# Editing an antibody Fv against a cupin domain-containing protein

The target, a cupin domain-containing protein or one domain of it: MKIFDYRDVKAEKAEEDAKGLSVRWLITRETGAENFAIRLFEMEPDGYSPLHSHPWAHEVFILEGEGVVFAGGLERKFKAGDVIFVPPNELHQFKNTGERVVKFLCLIPYTGKR

The starting antibody Fv: VH: EVQLVESGGGLVKPGGSLKLSCAASGFTVKFSDMSWVRQSPEKRLEWVAEVYGQDGFIYYPDTLTGRFTISRDNAKNTLYLEMTSLRSEDTAMYYCASKRSGVEYWGQGTLVTVSA VL: DIVMTQSPSSLAVSVGEKVTMSCRSSQSFLNLPNGGGLVAWFQQKPGQSPKMLIYWMSNRASGVPDRFTGSGSGTDFTLTISSVQAEDLAVYYCKQSYDGHTFGGGTKLEIK

Backbone model:
Amino acid sequence: MKIFDYRDVKAEKAEEDAKGLSVRWLITRETGAENFAIRLFEMEPDGYSPLHSHPWAHEVFILEGEGVVFAGGLERKFKAGDVIFVPPNELHQFKNTGERVVKFLCLIPYTGKR
Amino acid sequence: EVQLVESGGGLVKPGGSLKLSCAASGFTVKFSDMSWVRQSPEKRLEWVAEVYGQDGFIYYPDTLTGRFTISRDNAKNTLYLEMTSLRSEDTAMYYCASKRSGVEYWGQGTLVTVSA
Amino acid sequence: DIVMTQSPSSLAVSVGEKVTMSCRSSQSFLNLPNGGGLVAWFQQKPGQSPKMLIYWMSNRASGVPDRFTGSGSGTDFTLTISSVQAEDLAVYYCKQSYDGHTFGGGTKLEIK
Repeated sequence: MKIFDYRDVKAEKAEEDAKGLSVRWLITRETGAENFAIRLFEMEPDGYSPLHSHPWAHEVFILEGEGVVFAGGLERKFKAGDVIFVPPNELHQFKNTGERVVKFLCLIPYTGKR
Repeated sequence: EVQLVESGGGLVKPGGSLKLSCAASGFTVKFSDMSWVRQSPEKRLEWVAEVYGQDGFIYYPDTLTGRFTISRDNAKNTLYLEMTSLRSEDTAMYYCASKRSGVEYWGQGTLVTVSA
Repeated sequence: DIVMTQSPSSLAVSVGEKVTMSCRSSQSFLNLPNGGGLVAWFQQKPGQSPKMLIYWMSNRASGVPDRFTGSGSGTDFTLTISSVQAEDLAVYYCKQSYDGHTFGGGTKLEIK
């Protein structure tokens, strides 16, 4: 069993095409996880994730803040406490439209190509 | 400013192995989706391997066996394709490509010829 | 796998003419509201590597002239060149990225 504070995990720049977005890889295969990774994202006001798609899903829990998510051609508002499922291959982007940091957990499966 | 330079191609006998390299500049490999695509002598384009940027997930087409391995060295900003058990149908120009926000950049390619 | 079928396989036109070529997918991309946002078009001039013209069905890549237009929905996608120039001599490929990546067989454009 491993217990550690998430702030002990180094935050990294998420992507070049993101703005004001950092990621902490909290639980991974290096921790011993076989099926899923848990990541914590922090997004500054006016920040955004890349607009992209990929063959794995996102399972998201919004911890703090508010913003919008573009997915499936639709833009929807989110707030703290919301959960968001982004299916595989769906073009998506998260944006912070509020005045506070958006903080969210993102779970992704360790899947290879079928 | 984006540049991708493939190397490591050449003439190989059937059953042989090659490791291709793609040196990248003008962007960071770790933060881009990277792929290998080949073009046969008949000019047919076929995707052969992909690694997704920060997430690092690797995908191959269902039609290829476990003969090809994509990898990267983020410290050297370089992508690799290791090919084993090569066959004549693997003869192609092998391109390295990067993708960020839908936009793709391709290198000039490196030729692999598999012939007895 | 999603098969991408291009037509025509080749065509020849004079400078200044309008050209339309098509790409049809074996599956519909119905989970994208604008009908196939993960379709791209590539140009390969003689002796060169492929270069992206269009991504996400209708977005032009940087430096691509506005005479190149991508459109489509569902299973039917088109690349249009509104006024062909001599430098447009190339083979044009479509690609889907919705499930893996598959390319069309190409359309060869010749200039009379």

The site was made mostly of target loops: E12 to D17, which is rich in acids, P50 to W56, P87 to L91, and the stretch beginning at Y110. Strands supplied W25, R39, I108 and P109. The heavy chain covered the acidic loop and the surface around target W56, while the light chain lay against target L51, S53, N89 and L91.

Structures and binding changes alike were computed, not measured in the lab. Each variant was compared with the parent sequence, meaning the best design up to that point. Numbering runs sequentially along each chain and follows no antibody scheme.

## 1. Heavy-chain D55->E

D55, in CDR-H2, formed a salt bridge with target R39 and rested against target W56. Modelling placed D55->E above the parent sequence, and the edit was carried forward.

Glutamate kept both contacts and also reached target W25. The extra methylene probably let it pack against the tryptophans while still pairing with the arginine. The gain came despite a close approach to the like-charged target E15 and a loosening of heavy-chain Q54.

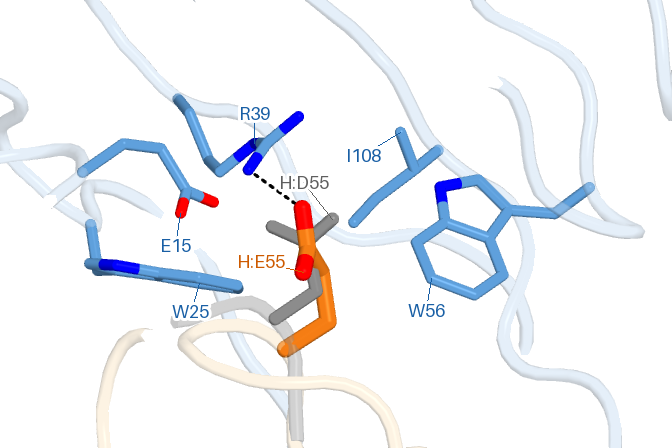
Heavy-chain D55->E among target E15, W25, R39, W56 and I108, with the old side chain gray, the new one orange and the target blue. Throughout, dashed lines are the polar contacts of just the one model drawn; the text counts only contacts that most of the models share.

## 2. Heavy-chain S101->T

S101, in CDR-H3, hydrogen-bonded to target D17. Predicted binding for the threonine variant came out level with the parent sequence, so serine stayed.

T101 held D17 through its backbone instead. Elsewhere, heavy-chain F31 gained a backbone hydrogen bond to target E16, and light-chain L38 left target S53. These changes may have offset one another.

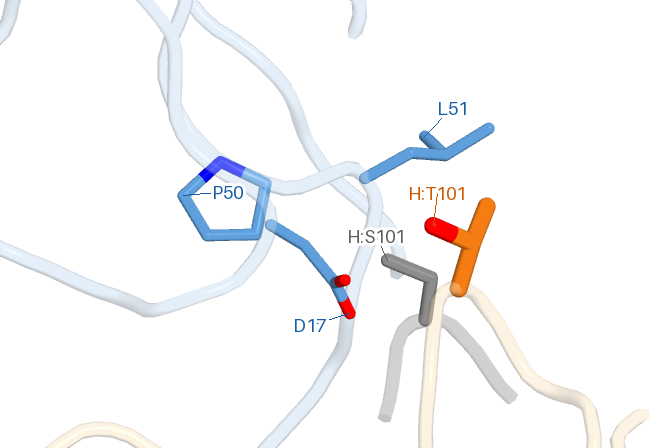
Heavy-chain S101->T beside target D17, P50 and L51.

## 3. Heavy-chain Q54->P

By this stage Q54, in CDR-H2, only brushed target A14, E15, V23, W25, R39 and F41. Q54->P was predicted to leave complex formation about the same and was not kept.

Proline settled against target E15, and heavy-chain R100 met target E16. Against that, heavy-chain T28 lost its backbone bond to E16 and light-chain L38 moved off target S53. The glutamine appeared dispensable.

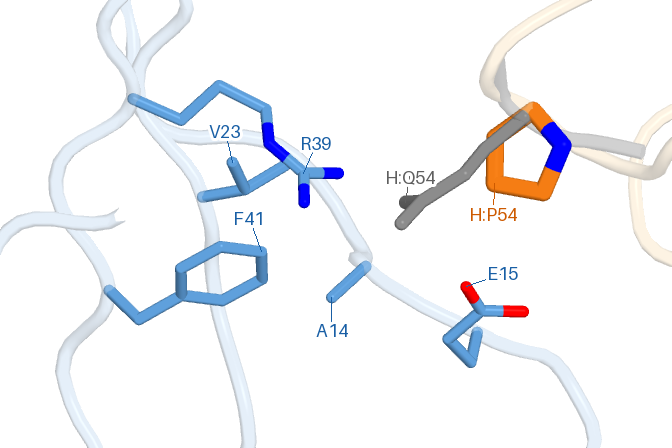
Heavy-chain Q54->P with target A14, E15, V23, R39 and F41.

## 4. Heavy-chain F57->M

F57, in CDR-H2, lay on a hydrophobic patch of target W56, I108 and Y110. The calculation ranked F57->M above the parent sequence, and methionine was retained.

M57 touched the same residues, while heavy-chain E55 now reached target I108 and light-chain P33 met target F70. A flexible chain may have fitted the patch better than a rigid ring, leaving room for the glutamate. Some contacts were lost too, including backbone bonds from heavy-chain T28 and light-chain Y98.

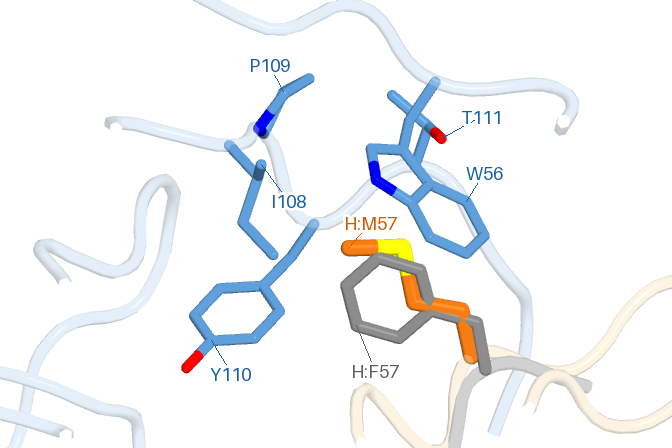
Heavy-chain F57->M against target W56, I108, P109, Y110 and T111.

## 5. Light-chain N34->G

N34, in CDR-L1, had no persistent contact with the target. The glycine variant matched the parent sequence in computed binding and was set aside.

Glycine made no steady contact either, as one might expect at a position clear of the interface.

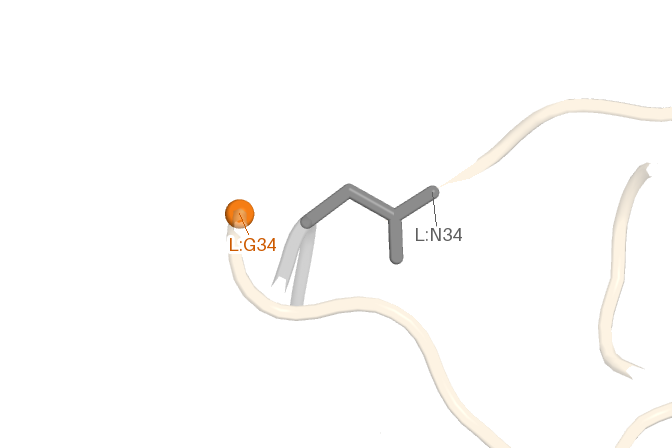
Light-chain N34->G, with no target residue near enough to draw.

## 6. Heavy-chain Q54->P and light-chain N34->G

Heavy-chain Q54 was now grazing target E12, K13, A14, V23 and W25, and light-chain N34 remained clear of the target. Together, Q54->P and N34->G were predicted to favor complex formation, and both entered the parent sequence.

P54 packed against target E15, while G34 still made no lasting contact. Heavy-chain K30 gained a salt bridge to target E12 and heavy-chain F31 spread onto target K13 and A14, although light-chain P33 left target F70. Proline may have stiffened CDR-H2 and helped seat the acidic loop. However, neither edit had helped alone, and proline had been tried in an earlier background, so the gain belongs to the pair.

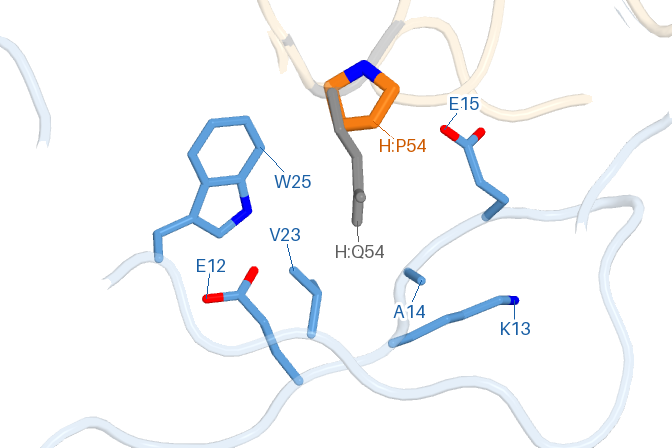
Heavy-chain Q54->P with target E12, K13, A14, E15, V23 and W25.

## 7. Heavy-chain S101->T

S101 still hydrogen-bonded to target D17 in the updated parent sequence. This time the model placed S101->T below the parent, and it was dropped.

Threonine only skimmed target D17 and L51. The salt bridge from heavy-chain K30 to target E12 disappeared, as did packing of heavy-chain F31 on target A14 and of heavy-chain R100 on target E16. The added methyl group may have been tolerable earlier, when a bond to D17 survived, but awkward once the acidic loop was held more closely.

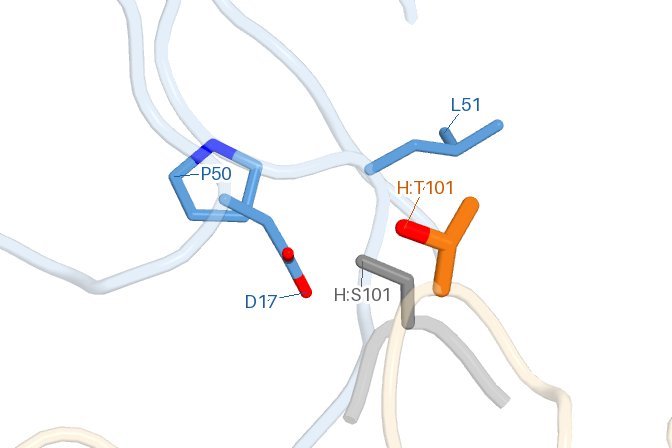
Heavy-chain S101->T near target D17, P50 and L51.

## 8. Heavy-chain R100->E

R100, in CDR-H3, lay along target E16 and D17 and formed a salt bridge with D17. For the glutamate variant, the prediction was a large loss of binding, and arginine stayed.

E100 still packed on D17, but now brought one carboxylate close to another. Trading attraction for repulsion beside an acidic loop is the likely cause. A new backbone bond from heavy-chain S101 to D17 did not make up for it.

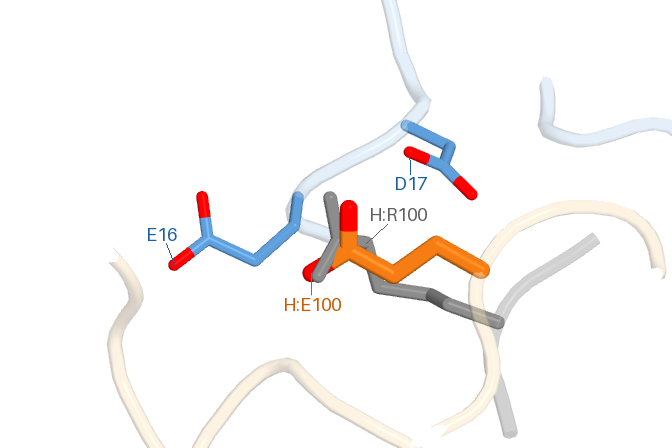
Heavy-chain R100->E beside target E16 and D17.

## 9. Heavy-chain Y52->I

Y52, in CDR-H2, covered target H54, P55 and W56. Y52->I was expected to leave complex formation essentially unaffected, and tyrosine remained.

Isoleucine gave up H54 but held P55 and W56, and light-chain L38 picked up target N89. A sizeable aliphatic group seemed able to stand in for the ring.

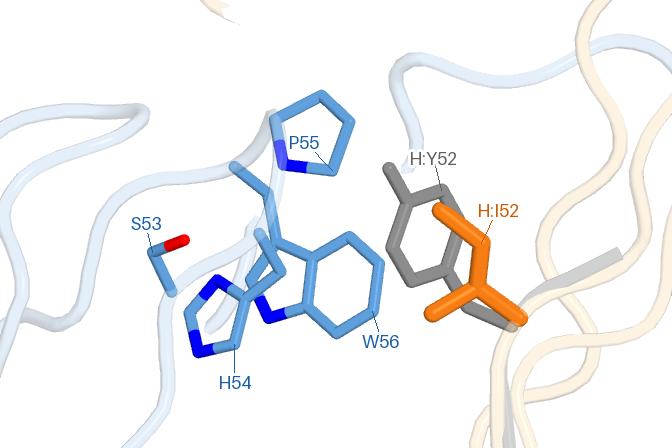
Heavy-chain Y52->I against target S53, H54, P55 and W56.

## 10. Heavy-chain Y52->V

The same tyrosine, on target H54, P55 and W56, was next replaced by valine. Modelling put Y52->V below the parent sequence, and it was not kept.

Valine touched the same target residues as isoleucine had, but its heavy-chain neighbors shifted. M57 left target Y110, I58 lost its backbone bond to target K113, and Y59 moved from target W56 toward K113 and R114. With one carbon fewer than isoleucine, valine was perhaps too small to support this part of the interface.

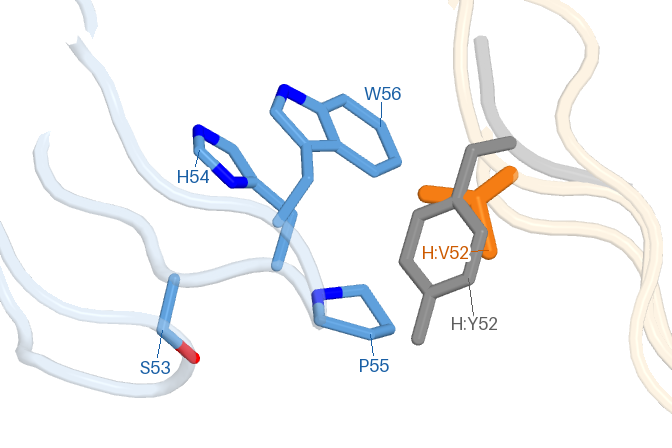
Heavy-chain Y52->V against target S53, H54, P55 and W56.

## 11. Light-chain G37->V

G37, in CDR-L1, made no sustained contact with the target. The valine variant showed a gain in predicted binding and became the parent sequence.

Valine itself only grazed target L91, but the adjacent light-chain L38 now packed on target S53 and N89. The benefit was plausibly indirect, with a branched residue restricting a glycine-rich loop and positioning the leucine.

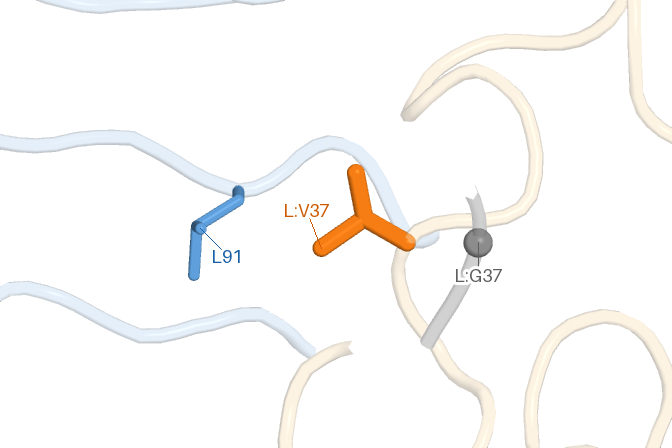
Light-chain G37->V near target L91.

## 12. Light-chain Y98->W

Y98, in CDR-L3, packed on target N89 and hydrogen-bonded to it through the backbone. Y98->W was computed to make little difference to complex formation, so tyrosine was retained.

Tryptophan reproduced both contacts and added none. A backbone bond can survive a change of side chain, and either ring seemed sufficient for the packing.

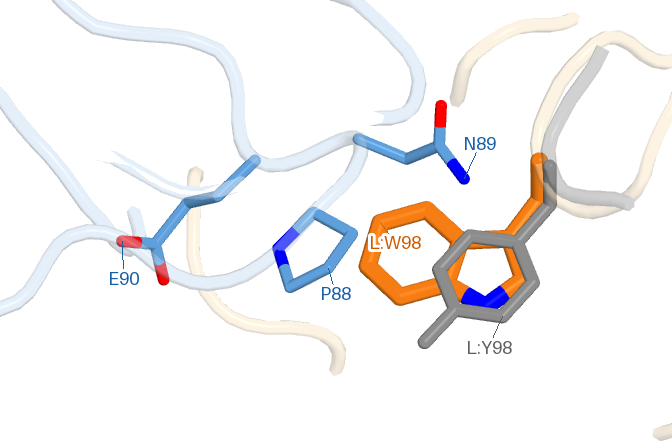
Light-chain Y98->W with target P88, N89 and E90.

## 13. Light-chain W56->M

Light-chain W56, in CDR-L2, rested on target L51 and L91. The calculation placed W56->M far below the parent sequence, and it was discarded.

Methionine reached only L91, and heavy-chain R100 lost its packing on target E16. The broad indole probably bridged the two leucines in a way that a narrow chain could not.

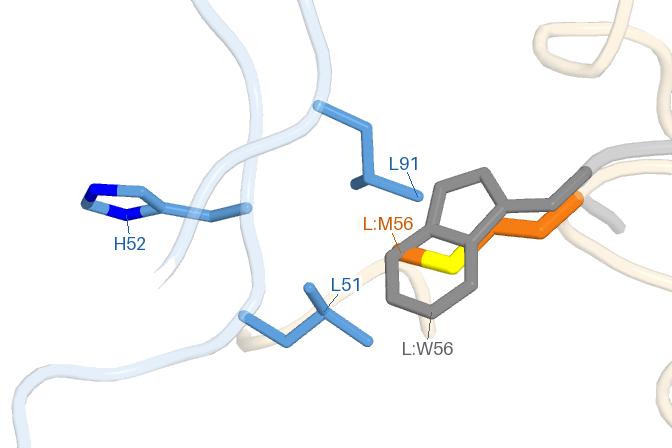
Light-chain W56->M beside target L51, H52 and L91.

## 14. Light-chain L38->Y

L38, in CDR-L1, packed against target S53 and N89. Predicted binding fell for the tyrosine variant, and leucine stayed.

Y38 hydrogen-bonded to the backbone of N89 but lost both packing contacts. An exposed hydrogen bond competes with water, and this one apparently did not repay the loss of a close fit.

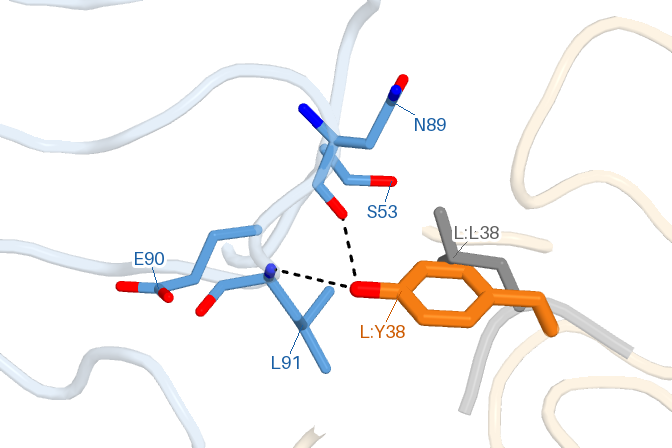
Light-chain L38->Y with target S53, N89, E90 and L91.

## 15. Heavy-chain I58->H

I58, in CDR-H2, made a backbone-to-backbone hydrogen bond with target K113. I58->H was predicted to disfavor complex formation and was not carried forward.

Histidine kept that bond, so the contacts do not explain the loss. Isoleucine's preference for an extended backbone may have mattered.

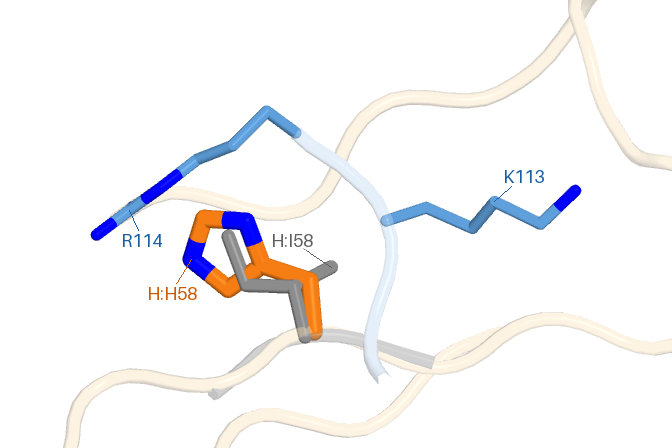
Heavy-chain I58->H beside target K113 and R114.

## 16. Heavy-chain E55->S and M57->F

E55 paired with target R39, packed on target W25, W56 and I108, and sat near target E15. M57 lay on target W56 and I108. Modelling placed E55->S with M57->F far below the parent sequence, and neither was kept.

Serine touched only target W56, whereas phenylalanine covered target W56, I108, P109 and Y110. Heavy-chain K30 lost target E12, and heavy-chain I58 and Y60 lost target K113. The missing R39 salt bridge is a reasonable suspect, but phenylalanine had already ranked below methionine, and the two effects cannot be separated here.

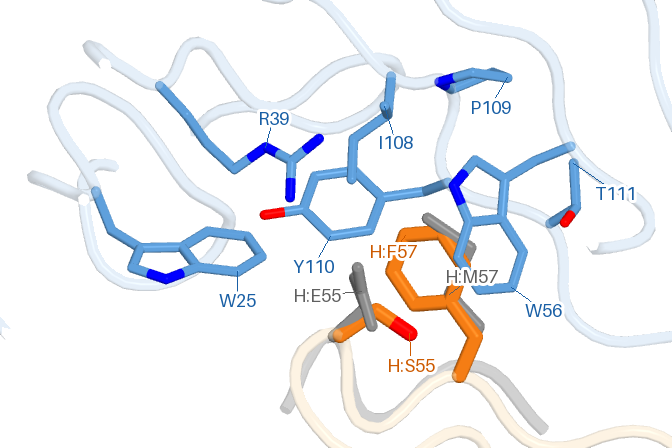
Heavy-chain E55->S and M57->F among target W25, R39, W56, I108, P109, Y110 and T111.

## 17. Light-chain L38->I

L38, still packed on target S53 and N89, was exchanged for its isomer. Computed binding was weaker than for the parent sequence, and leucine remained.

Isoleucine made only glancing contact with both residues. Heavy-chain Y60 left target K113, though heavy-chain D62 gained a salt bridge to target R114. Together with the tyrosine result, this suggests that leucine's particular shape mattered.

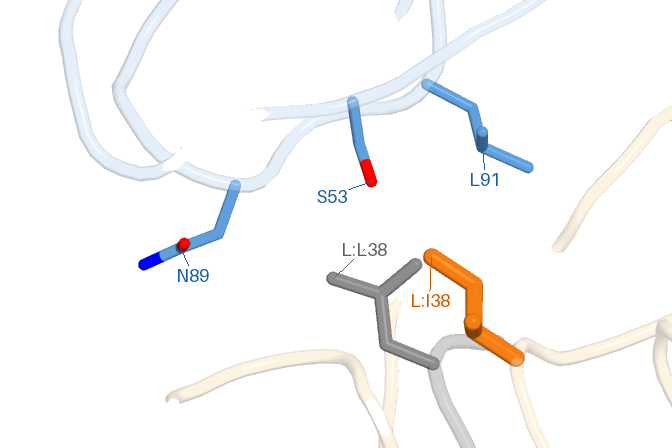
Light-chain L38->I with target S53, N89 and L91.

## The resulting design

The best design overall was variant 11: VH: EVQLVESGGGLVKPGGSLKLSCAASGFTVKFSDMSWVRQSPEKRLEWVAEVYGPEGMIYYPDTLTGRFTISRDNAKNTLYLEMTSLRSEDTAMYYCASKRSGVEYWGQGTLVTVSA VL: DIVMTQSPSSLAVSVGEKVTMSCRSSQSFLNLPGGGVLVAWFQQKPGQSPKMLIYWMSNRASGVPDRFTGSGSGTDFTLTISSVQAEDLAVYYCKQSYDGHTFGGGTKLEIK

It carried heavy-chain Q54->P, D55->E and F57->M, and light-chain N34->G and G37->V. Its predicted binding was far better than that of the starting Fv, and the interface was modelled with confidence.

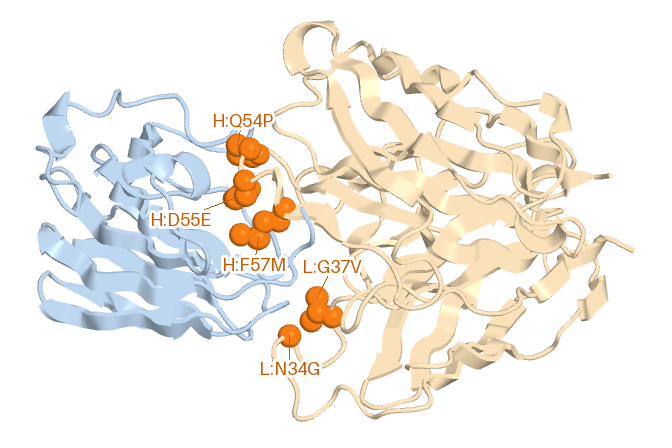
The whole final complex, with the target pale blue, the Fv pale orange and the side chains that differ from the start as orange spheres.

## What this target wants from a binder

At the acidic loop, the predictions favored heavy-chain R100 and S101 against target D17, with heavy-chain K30 pairing with target E12 and heavy-chain F31 lying along the loop. Around target R39 and W56, they favored glutamate at heavy-chain 55, flexible methionine at 57, and tyrosine or isoleucine at 52. Heavy-chain I58 and Y59 held the nearby stretch from target T111 to K113.

On the light chain, they favored tryptophan at 56 across target L51 and L91, leucine at 38 with valine before it, and either aromatic tried at 98. Heavy-chain P54 and light-chain G34 helped only when introduced together.

The predictions argued most strongly against an acid facing target D17, methionine in place of light-chain W56, and heavy-chain S55 combined with F57. They also disfavored heavy-chain V52 and H58, heavy-chain T101 in the later background, and tyrosine or isoleucine at light-chain 38.